The target was uL13, a protein of the bacterial large ribosomal subunit, and the sequence used may be only one domain of it. The binder was a minibinder of 70 residues folded into three helices.

Target sequence: MKTHQPKIAEIQRNWHLMDASKEPLGRLASSAAYLLIGKQRIDYAPNYDMGDYVVVNNAEKVNVTGKKSSQKVYRSHSGYPGGFKEVTFKRLLEKKPEEIIRKAVFGMLPDNRLKKFRMKRLMIVRDGSNPYADKFNNK

Starting binder sequence: QDILEFLEEQFDQFKEEMENAESIDEFENTLISFIAIGIVYLELNPSEEIEELFQERYEEFDRMYEEFEQ

The two are predicted to dock like this:
């Protein structure tokens, strides 16, 4: 499809690498959404798609407890006194860690016509590799 | 609006999607959405009310998941 906006084709989009093991899920998702929207750019406009690419690696190691280290927002380490089955949670994490991150980022993006384009610039990698490393060398 | 009211509406919508799921994959995708949103909102807006809501709904959806696998 040919664009009617030549400025879109001229947009230089940066690539960002985020390590899912280093941040709690909410912070990871918020930071990714910020970059996908392009709010870091001086020429940012809410109705114009100026967002960057985001690669999230180590998805299998995503931190979903809400804490990066020793502090918890829940009162105790076992927040499951009768219903929160750790097995189901772990099984879904092992099976679909990329989708947990994708759904979290999706929930952080505004519901508008740009949302699908922003989500297409989110790349999630299960392990610690970066298959998009070539893109980061655009100097 | 009220974050708790928003989450209750979202979780009700997820419940309906799980009840209508035609495959385990559809059920799991909705369950993943529930988990992701709940964890993110608790991390960014910690409150006992949100925690209790998430816990109650997780227990319900976990039971539905077990029944689906049977």
């Amino acid at each position: 499809m040919k664009t009617h906006q030549p400025k879109i084709a001229e947009i230089q989009r940066n690539w960002h690498l985020m390590d899912a093991s280093k941040e709690p899920l909410g912070r990871l998702a918020s930071s990714a959404a910020y970059l996908l929207i392009g709010k870091q750019r001086i020429d940012y406009a809410p109705n114009y798609d100026m967002g960057d690419y985001v690669v999230v690696n180590n998805a299998e190691k995503v931190n979903v407890t809400g804490k990066k280290s020793s502090q918890k927002v829940y009162r105790s380490h076992s927040g499951y006194p009768g219903g929160f089955k750790e097995v189901t949670f772990k099984r879904l994490l092992e099976k679909k860690p990329e989708e947990i991150i994708r759904k979290a980022v999706f929930g952080m993006l505004p519901d508008n016509r740009l949302k699908k384009f922003r989500m297409k610039r989110l790349m999630i990698v299960r392990d610690g590799s970066n298959p998009y490393a070539d893109k980061f060398n655009n100097k | 609006q009220d974050i708790l009211e928003f989450l209750e509406e979202q979780f009700d919508q997820f419940k309906e999607e799980m009840e209508n799921a035609e495959s385990i994959d559809e059920f799991e995708n909705t369950l993943i959405s529930f988990i992701a949103i709940g964890i993110v909102y608790l991390e960014l807006n910690p409150s006992e009310e949100i925690e209790e809501l998430f816990q109650e709904r997780y227990e319900e959806f976990d039971r539905m998941y077990e029944e689906f696998e049977q």

In the starting model, the second and third helices of the binder lay against the target, while the first made no listed contact. The second helix did most of the work. Its residues Leu31, Ile32, Ile35, Ala36, Ile39, Val40 and Leu44 formed a mostly greasy stripe. This stripe ran over target residues Leu92, Glu99, Ile100, Phe89, Lys103, Ala104, Leu25, Gly26 and Met108. At one end of that stripe, the binder's Glu28 and Asn29 met the target's Lys95 and Lys96. At the other end, the binder's Glu43 reached Pro24 and Gly26 of the target and hydrogen-bonded to the backbone of Gly26. The third helix added a more polar edge, where Tyr58, Asp62, Tyr65 and Glu69 of the binder met Phe84, Lys85, Thr88 and Arg91 of the target.

Nothing here was measured in a laboratory: the structures were computed, and each effect was judged from a structure prediction model's own confidence in the interface. Each step below was compared with the parent, meaning the best design up to that point, and a design became the new parent only if it was predicted to improve on the old one.

The first step put tyrosine in place of Ile35, in the middle of the second helix. The new design was expected to be a stronger binder than the starting one, and it became the parent. Both side chains rested on the target's Phe89, so the partner did not change, only the character of the contact. An aromatic ring probably suits another aromatic ring better than a branched aliphatic chain does.

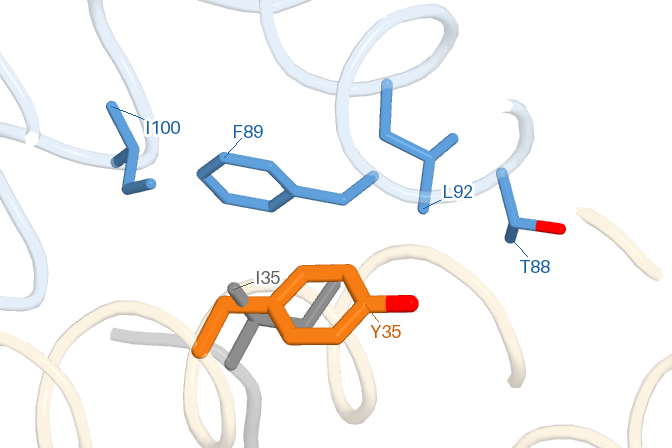
Close-up of tyrosine in place of Ile35 on the binder, with the old side chain in gray, the new one in orange, and target residues Thr88, Phe89, Leu92 and Ile100 in blue. Dashes in these pictures mark polar contacts in a single prediction; the text counts only contacts that most of the models share.

Next came serine in place of Asn29, near the start of the second helix. It was expected to bind about as well as the parent, which therefore stayed as it was. Asn29 had hydrogen-bonded to the target's Lys96. Ser29 bonded instead to Lys103, through both its side chain and its backbone. One polar contact with a lysine seems to have been exchanged for another, which may be why little changed.

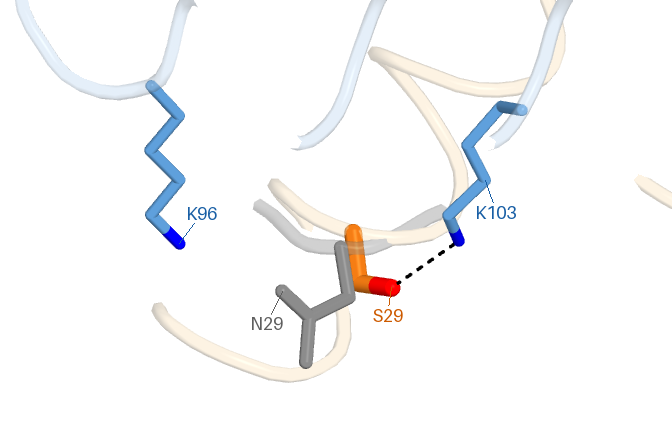
Close-up of serine in place of Asn29 on the binder, with target residues Lys96 and Lys103.

The third step made two replacements together, valine in place of Ile32 and glutamate in place of Leu44, both on the second helix. The pair was predicted to be a much weaker binder, and the parent was kept. Val32 still touched Lys96, Glu99 and Ile100 of the target but no longer reached Leu92. At position 44, leucine had covered the target's Gly26 and Met108, whereas glutamate made only slight contact with Ser30. The binder's Glu28 also lost its salt bridge with Arg91. A charged side chain is a poor substitute for a greasy one beside methionine, but the two changes were never separated, so the loss can't be assigned to either.

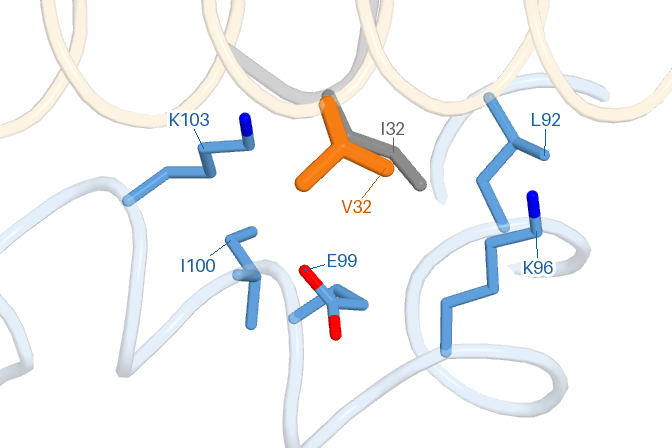
Close-up of valine in place of Ile32 on the binder, with target residues Leu92, Lys96, Glu99, Ile100 and Lys103.

Another pair followed: phenylalanine in place of Leu31 on the second helix, and tyrosine in place of Glu52 on the third. Together they were expected to give a weaker binder, so the parent stood. Leu31 had sat against the target's Leu92, and Phe31 only grazed it. Position 52 had no lasting contact with the target before or after. Elsewhere, the binder's Glu28 and Tyr65 both lost their polar contacts with Arg91, and Ile39 came away from Phe89. The larger ring at position 31 may have fitted less well, though the pairing leaves that unproven.

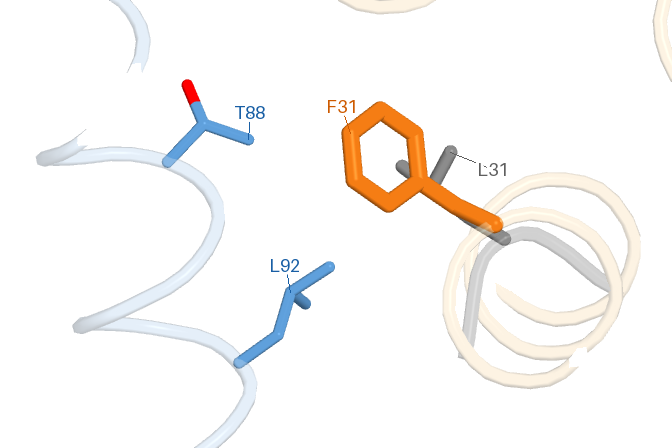
Close-up of phenylalanine in place of Leu31 on the binder, with target residues Thr88 and Leu92.

The fifth step placed phenylalanine at position 40 of the second helix, in place of Val40. This was expected to be a much weaker binder, and the parent was retained. Val40 had nestled against Leu25, Gly26 and Met108 of the target. With phenylalanine there, the model could not place the binder reliably, so there were no new contacts to read. Its ring is much bulkier than valine, and a likely reason is that the space beside Gly26 was too small for it.

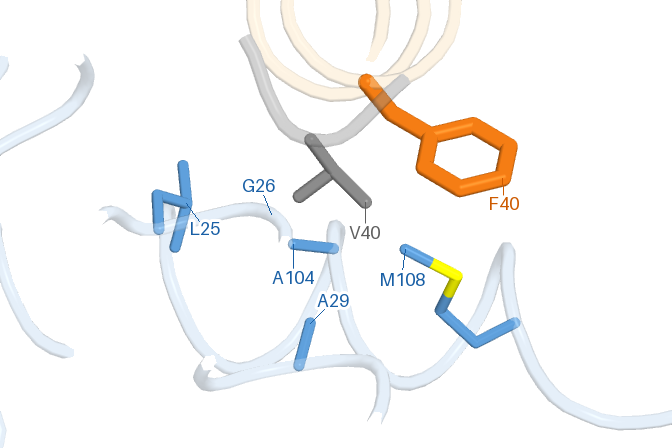
Close-up of phenylalanine in place of Val40 on the binder, with target residues Leu25, Gly26, Ala29, Ala104 and Met108.

Serine in place of Glu52, on the third helix, was tried alone. No real difference from the parent was predicted, and the parent was unchanged. Neither side chain held a lasting contact with the target, which fits the flat result.

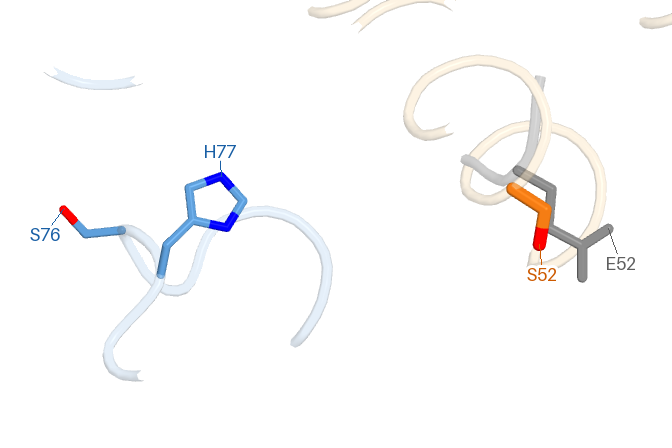
Close-up of serine in place of Glu52 on the binder, with target residues Ser76 and His77.

Position 40 came up again, this time with histidine in place of Val40. The design was predicted to bind much more weakly than the parent, which was kept. Once more the valine's contacts with Leu25, Gly26 and Met108 were replaced by a placement too uncertain to interpret. Histidine is both larger and more polar than valine, and either property could have hurt in this snug, mostly greasy spot.

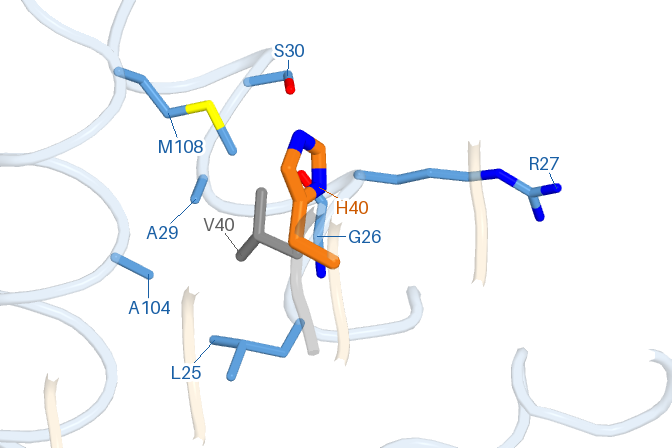
Close-up of histidine in place of Val40 on the binder, with target residues Leu25, Gly26, Arg27, Ala29, Ser30, Ala104 and Met108.

The eighth step returned to position 35, with glutamine in place of Tyr35. It was expected to be a weaker binder, and the tyrosine stayed. Gln35 still lay on the target's Phe89, and the binder's Ser33 gained a contact with Lys103, but Glu28 lost its salt bridge with Arg91. Touching Phe89 was evidently not enough. Glutamine is polar and has no ring, so it was probably a poorer match for that aromatic surface.

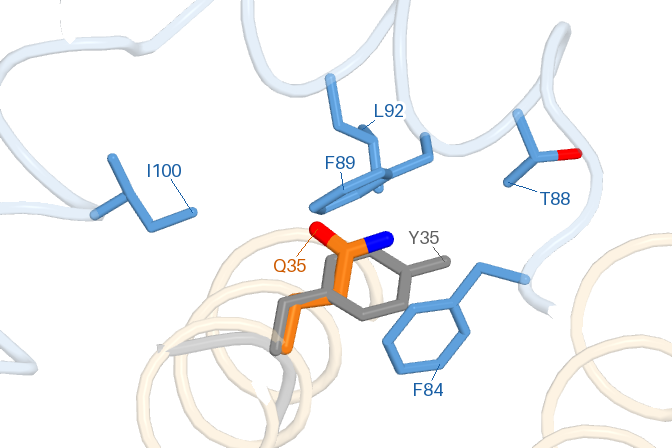
Close-up of glutamine in place of Tyr35 on the binder, with target residues Phe84, Thr88, Phe89, Leu92 and Ile100.

Tyrosine in place of Val40 was the next replacement. A much weaker binder was predicted, and the parent did not change. As with phenylalanine and histidine, the modelled placement was unreliable, and the valine's contacts with Leu25, Gly26 and Met108 had no dependable successor. Bulk is the feature all three side chains share, so crowding remains the simplest inference.

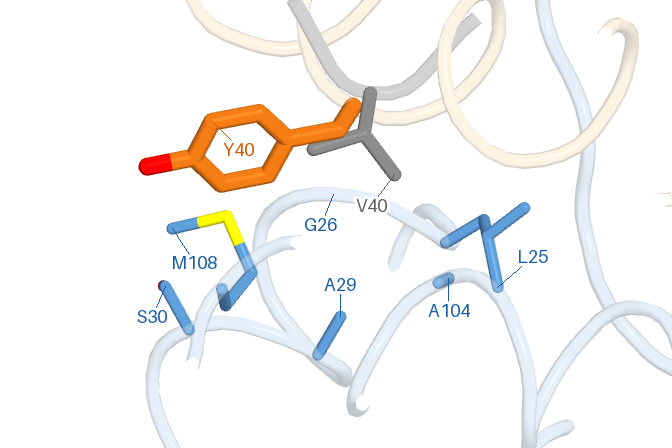
Close-up of tyrosine in place of Val40 on the binder, with the variant laid onto the earlier design's pose, and target residues Leu25, Gly26, Ala29, Ser30, Ala104 and Met108.

The tenth step put valine in place of Glu43, towards the end of the second helix. The result was expected to be a weaker binder than the parent, which was carried on. Glu43 had lain against Pro24 and Gly26 of the target, and its side chain had hydrogen-bonded to the backbone of Gly26 and Arg27. Val43 held no lasting contact, and the whole binder shifted. Asp25 and Glu28 of the binder picked up contacts with Lys96 and Lys95, while Glu28 lost Arg91 and Val40 moved off Leu25 and Gly26. Valine's side chain cannot form hydrogen bonds, which probably cost the design its hold at this end.

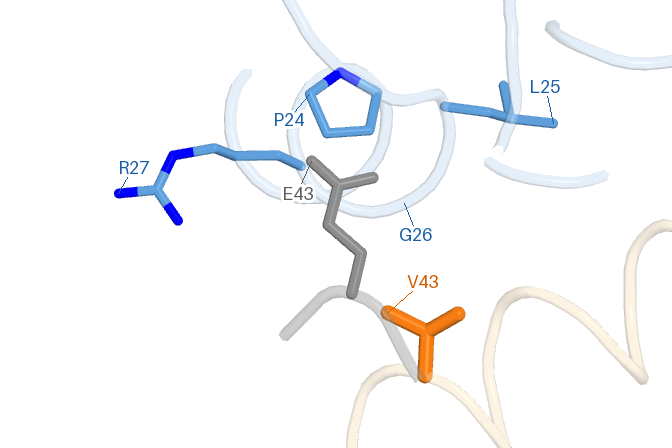
Close-up of valine in place of Glu43 on the binder, with target residues Pro24, Leu25, Gly26 and Arg27.

Two neighbouring contact positions on the second helix then changed together, with valine in place of Ile32 and isoleucine in place of Ala36. The pair was predicted to be a much weaker binder, and the parent held. In the parent, Ile32 covered Leu92, Lys96, Glu99 and Ile100 of the target, and Ala36 sat against Lys103 and Ala104. The new model was too uncertain to show what replaced those contacts. Isoleucine is considerably larger than alanine and may have crowded the interface, but valine at position 32 could also have contributed.

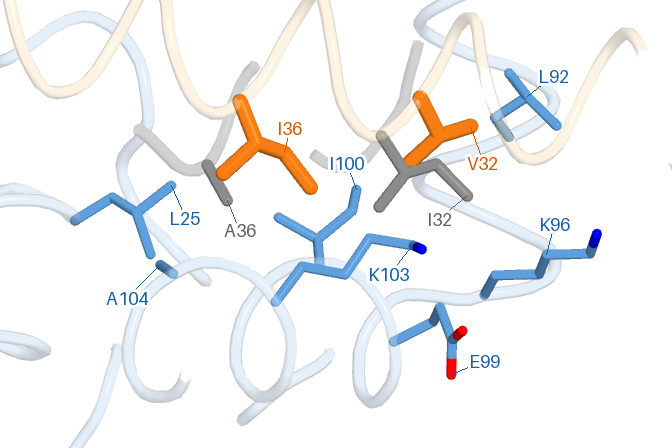
Close-up of valine in place of Ile32 and isoleucine in place of Ala36 on the binder, with target residues Leu25, Leu92, Lys96, Glu99, Ile100, Lys103 and Ala104.

Position 36 was next changed alone, to glycine in place of Ala36. This too was expected to be a much weaker binder, and alanine was kept. Its small contact with Lys103 and Ala104 disappeared along with any reliable placement of the binder. Glycine has no side chain to fill that spot and also tends to loosen a helix, so either effect could lie behind the drop.

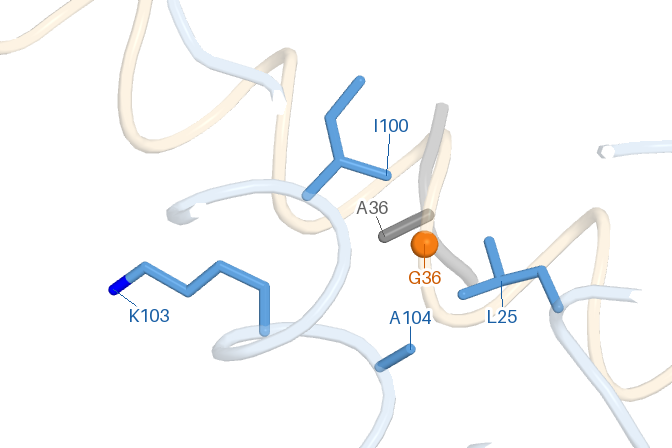
Close-up of glycine in place of Ala36 on the binder, with target residues Leu25, Ile100, Lys103 and Ala104.

The thirteenth step made a subtle change, aspartate in place of Glu28. It was expected to be a weaker binder, and the parent stayed put. Glu28 had bridged both Arg91 and Lys95 of the target while resting on Leu92. Asp28 kept Leu92 and Lys95 but lost Arg91. Two contacts elsewhere also went, from the binder's Asn29 to Lys96 and from its Tyr65 to Thr88. The charge was the same, so the shorter side chain is the likely reason that Arg91 was out of reach.

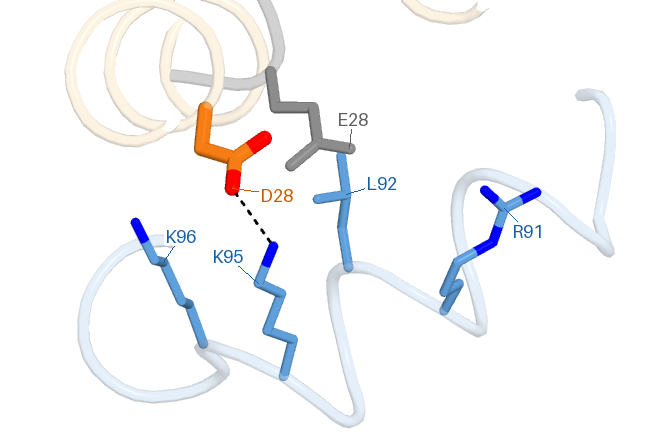
Close-up of aspartate in place of Glu28 on the binder, with target residues Arg91, Leu92, Lys95 and Lys96.

Arginine then went in place of Asn29. A weaker binder was predicted, and the asparagine remained. Its hydrogen bond to the target's Lys96 gave way to no more than light contact with Glu99 and Lys103. Serine had been tolerated here, but arginine brought a positive charge towards a patch rich in lysine, and repulsion probably counted against it.

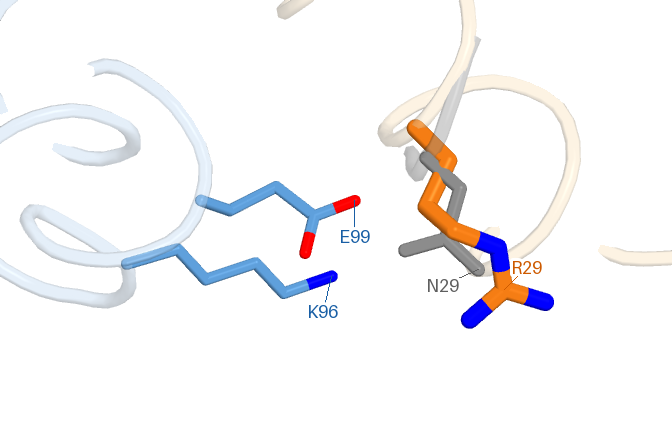
Close-up of arginine in place of Asn29 on the binder, with target residues Lys96 and Glu99.

The fifteenth step placed tyrosine on the third helix, in place of Phe54. It was expected to be a stronger binder than the parent and took over that role. The contacts offer little explanation: Phe54 had no lasting contact with the target, Tyr54 made only a slight one with Gly79, and the binder's Glu43 gained a contact with Gly66. The cause is best left open.

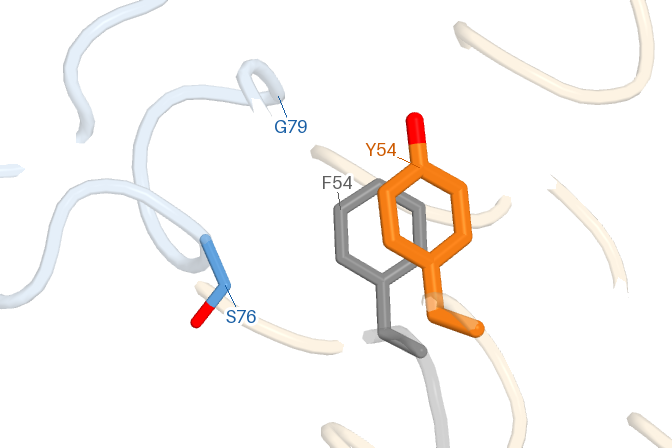
Close-up of tyrosine in place of Phe54 on the binder, with target residues Ser76 and Gly79.

Tyrosine was also tried in place of Ser33, on the second helix. The design was predicted to bind about as well as the new parent, which was not replaced. Ser33 had only brushed the target's Lys103, whereas Tyr33 lay against both Lys103 and Phe106. Meanwhile, the binder's Glu43 lost its contact with Gly66. The added contact brought no predicted benefit, and the contacts do not clearly show why.

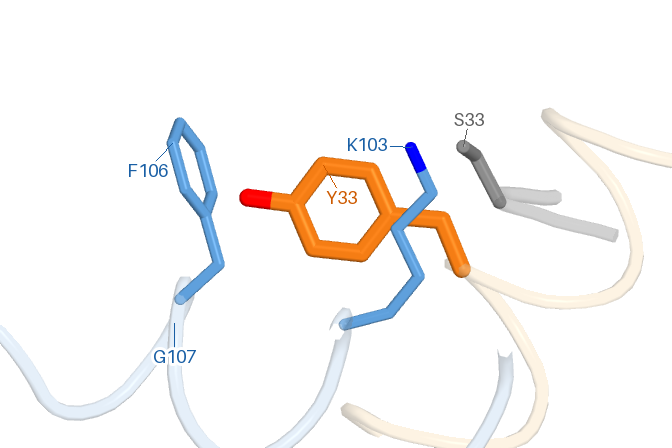
Close-up of tyrosine in place of Ser33 on the binder, with target residues Lys103, Phe106 and Gly107.

Phenylalanine in place of Val40 was then repeated, now in the parent that carried Tyr35 and Tyr54. It was again expected to be a much weaker binder, and the valine stayed. Val40 touched Leu25, Gly26 and Ala104 of the target in this parent, and with phenylalanine the placement was again unreliable. The change at position 54 had not made room for a large ring at position 40.

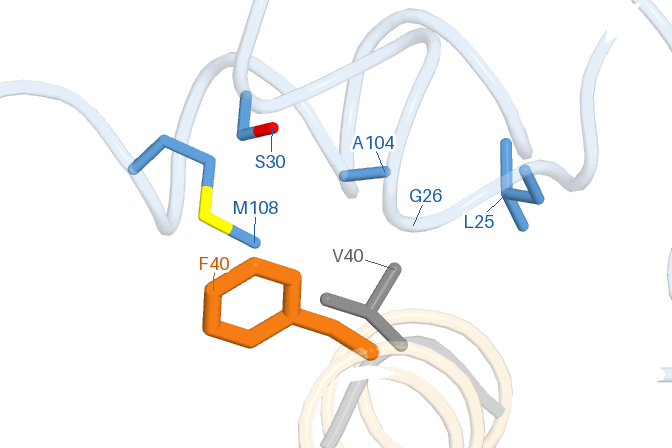
Close-up of phenylalanine in place of Val40 on the binder in the later parent, with target residues Leu25, Gly26, Ser30, Ala104 and Met108.

The eighteenth step combined alanine in place of Thr30 with tyrosine in place of Ile37, both on the second helix. Together they were expected to make a stronger binder, and the pair was carried forward. Position 30 had no lasting contact with the target in either form. Ile37 had made slight contact with Lys103 and Gly107, while Tyr37 settled against Gly107. Nearby, the side chain of the binder's Tyr41 gained a hydrogen bond to the backbone of Gly107, and Glu28 gained a salt bridge with Lys96. The larger side chain at position 37 may have helped by covering more of the target, but the two replacements were not tested apart.

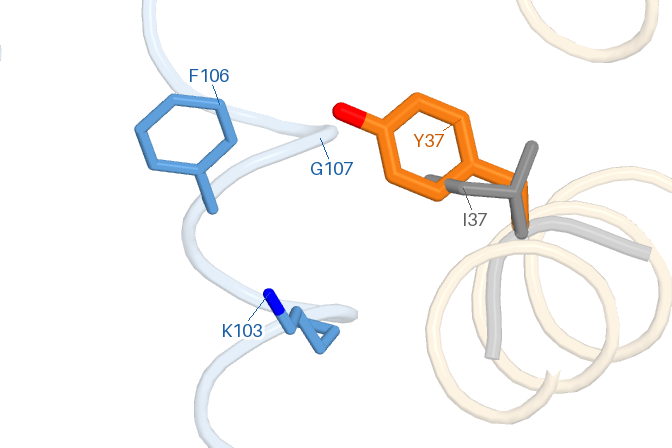
Close-up of tyrosine in place of Ile37 on the binder, with target residues Lys103, Phe106 and Gly107.

The nineteenth step reversed the first, with isoleucine in place of Tyr35 in the newest parent. It was expected to be a much weaker binder, and the tyrosine was kept. Ile35 still sat on the target's Phe89, and the binder's Ile39 gained Leu25. Against that, Asn29 lost its hydrogen bond to Lys103, and Glu43 lost the one to the backbone of Arg27. Losing the ring opposite Phe89 is again the likeliest reason.

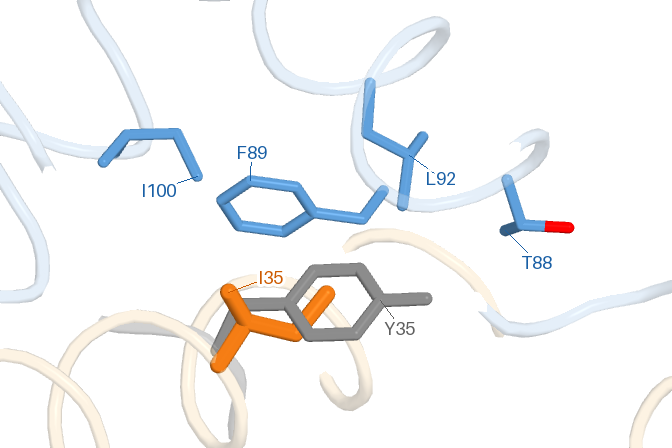
Close-up of isoleucine in place of Tyr35 on the binder, with target residues Thr88, Phe89, Leu92 and Ile100.

The best design was therefore the one from the eighteenth step, which differed from the start by Ala30, Tyr35, Tyr37 and Tyr54. It was expected to be a much stronger binder than the starting design, and the model placed its interface with confidence, though whether it truly binds remains unknown.

Final binder sequence: QDILEFLEEQFDQFKEEMENAESIDEFENALISFYAYGIVYLELNPSEEIEELYQERYEEFDRMYEEFEQ

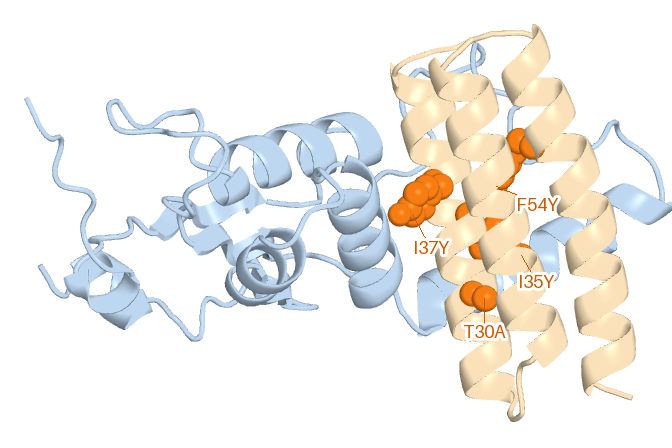
The whole final complex, with the target in pale blue, the binder in pale orange, and the side chains that differ from the start shown as orange spheres.

Taken together, the predictions favor a binder that lays one helix along this target, greasy and closely fitted in the middle and acidic or polar at its edges. Position 35 should carry an aromatic side chain to face Phe89, since tyrosine was predicted to do better than both isoleucine and glutamine. Position 40 should stay as small as valine, because phenylalanine, tyrosine and histidine were all predicted to do great harm beside Leu25 and Gly26. Position 36 appears to want alanine: glycine was much worse, and isoleucine failed too, though only alongside a change at position 32. Leucine at positions 31 and 44 and isoleucine at 32 are sensible to keep, but their replacements were tested only in pairs, so the evidence for each is weaker.

Around this core, the target offers a band of positive charge. The predictions favor glutamate at position 28, long enough to reach Arg91 as well as the lysines, and a small polar residue at position 29, where arginine was unfavorable. Glutamate at position 43 appears worth keeping for its side chain's hydrogen bonds to the backbone of Gly26 and Arg27. Tyrosine at position 37 looks promising against Gly107, with the reservation that it was tested only with alanine at position 30. Tyrosine at 54 was favored for reasons the contacts do not reveal, while positions 33 and 52 tolerated the single changes tried there. Above all, the predictions warn against large side chains where the helix sits closest, positive charge facing the lysines, and the loss of polar groups that hold the target's backbone.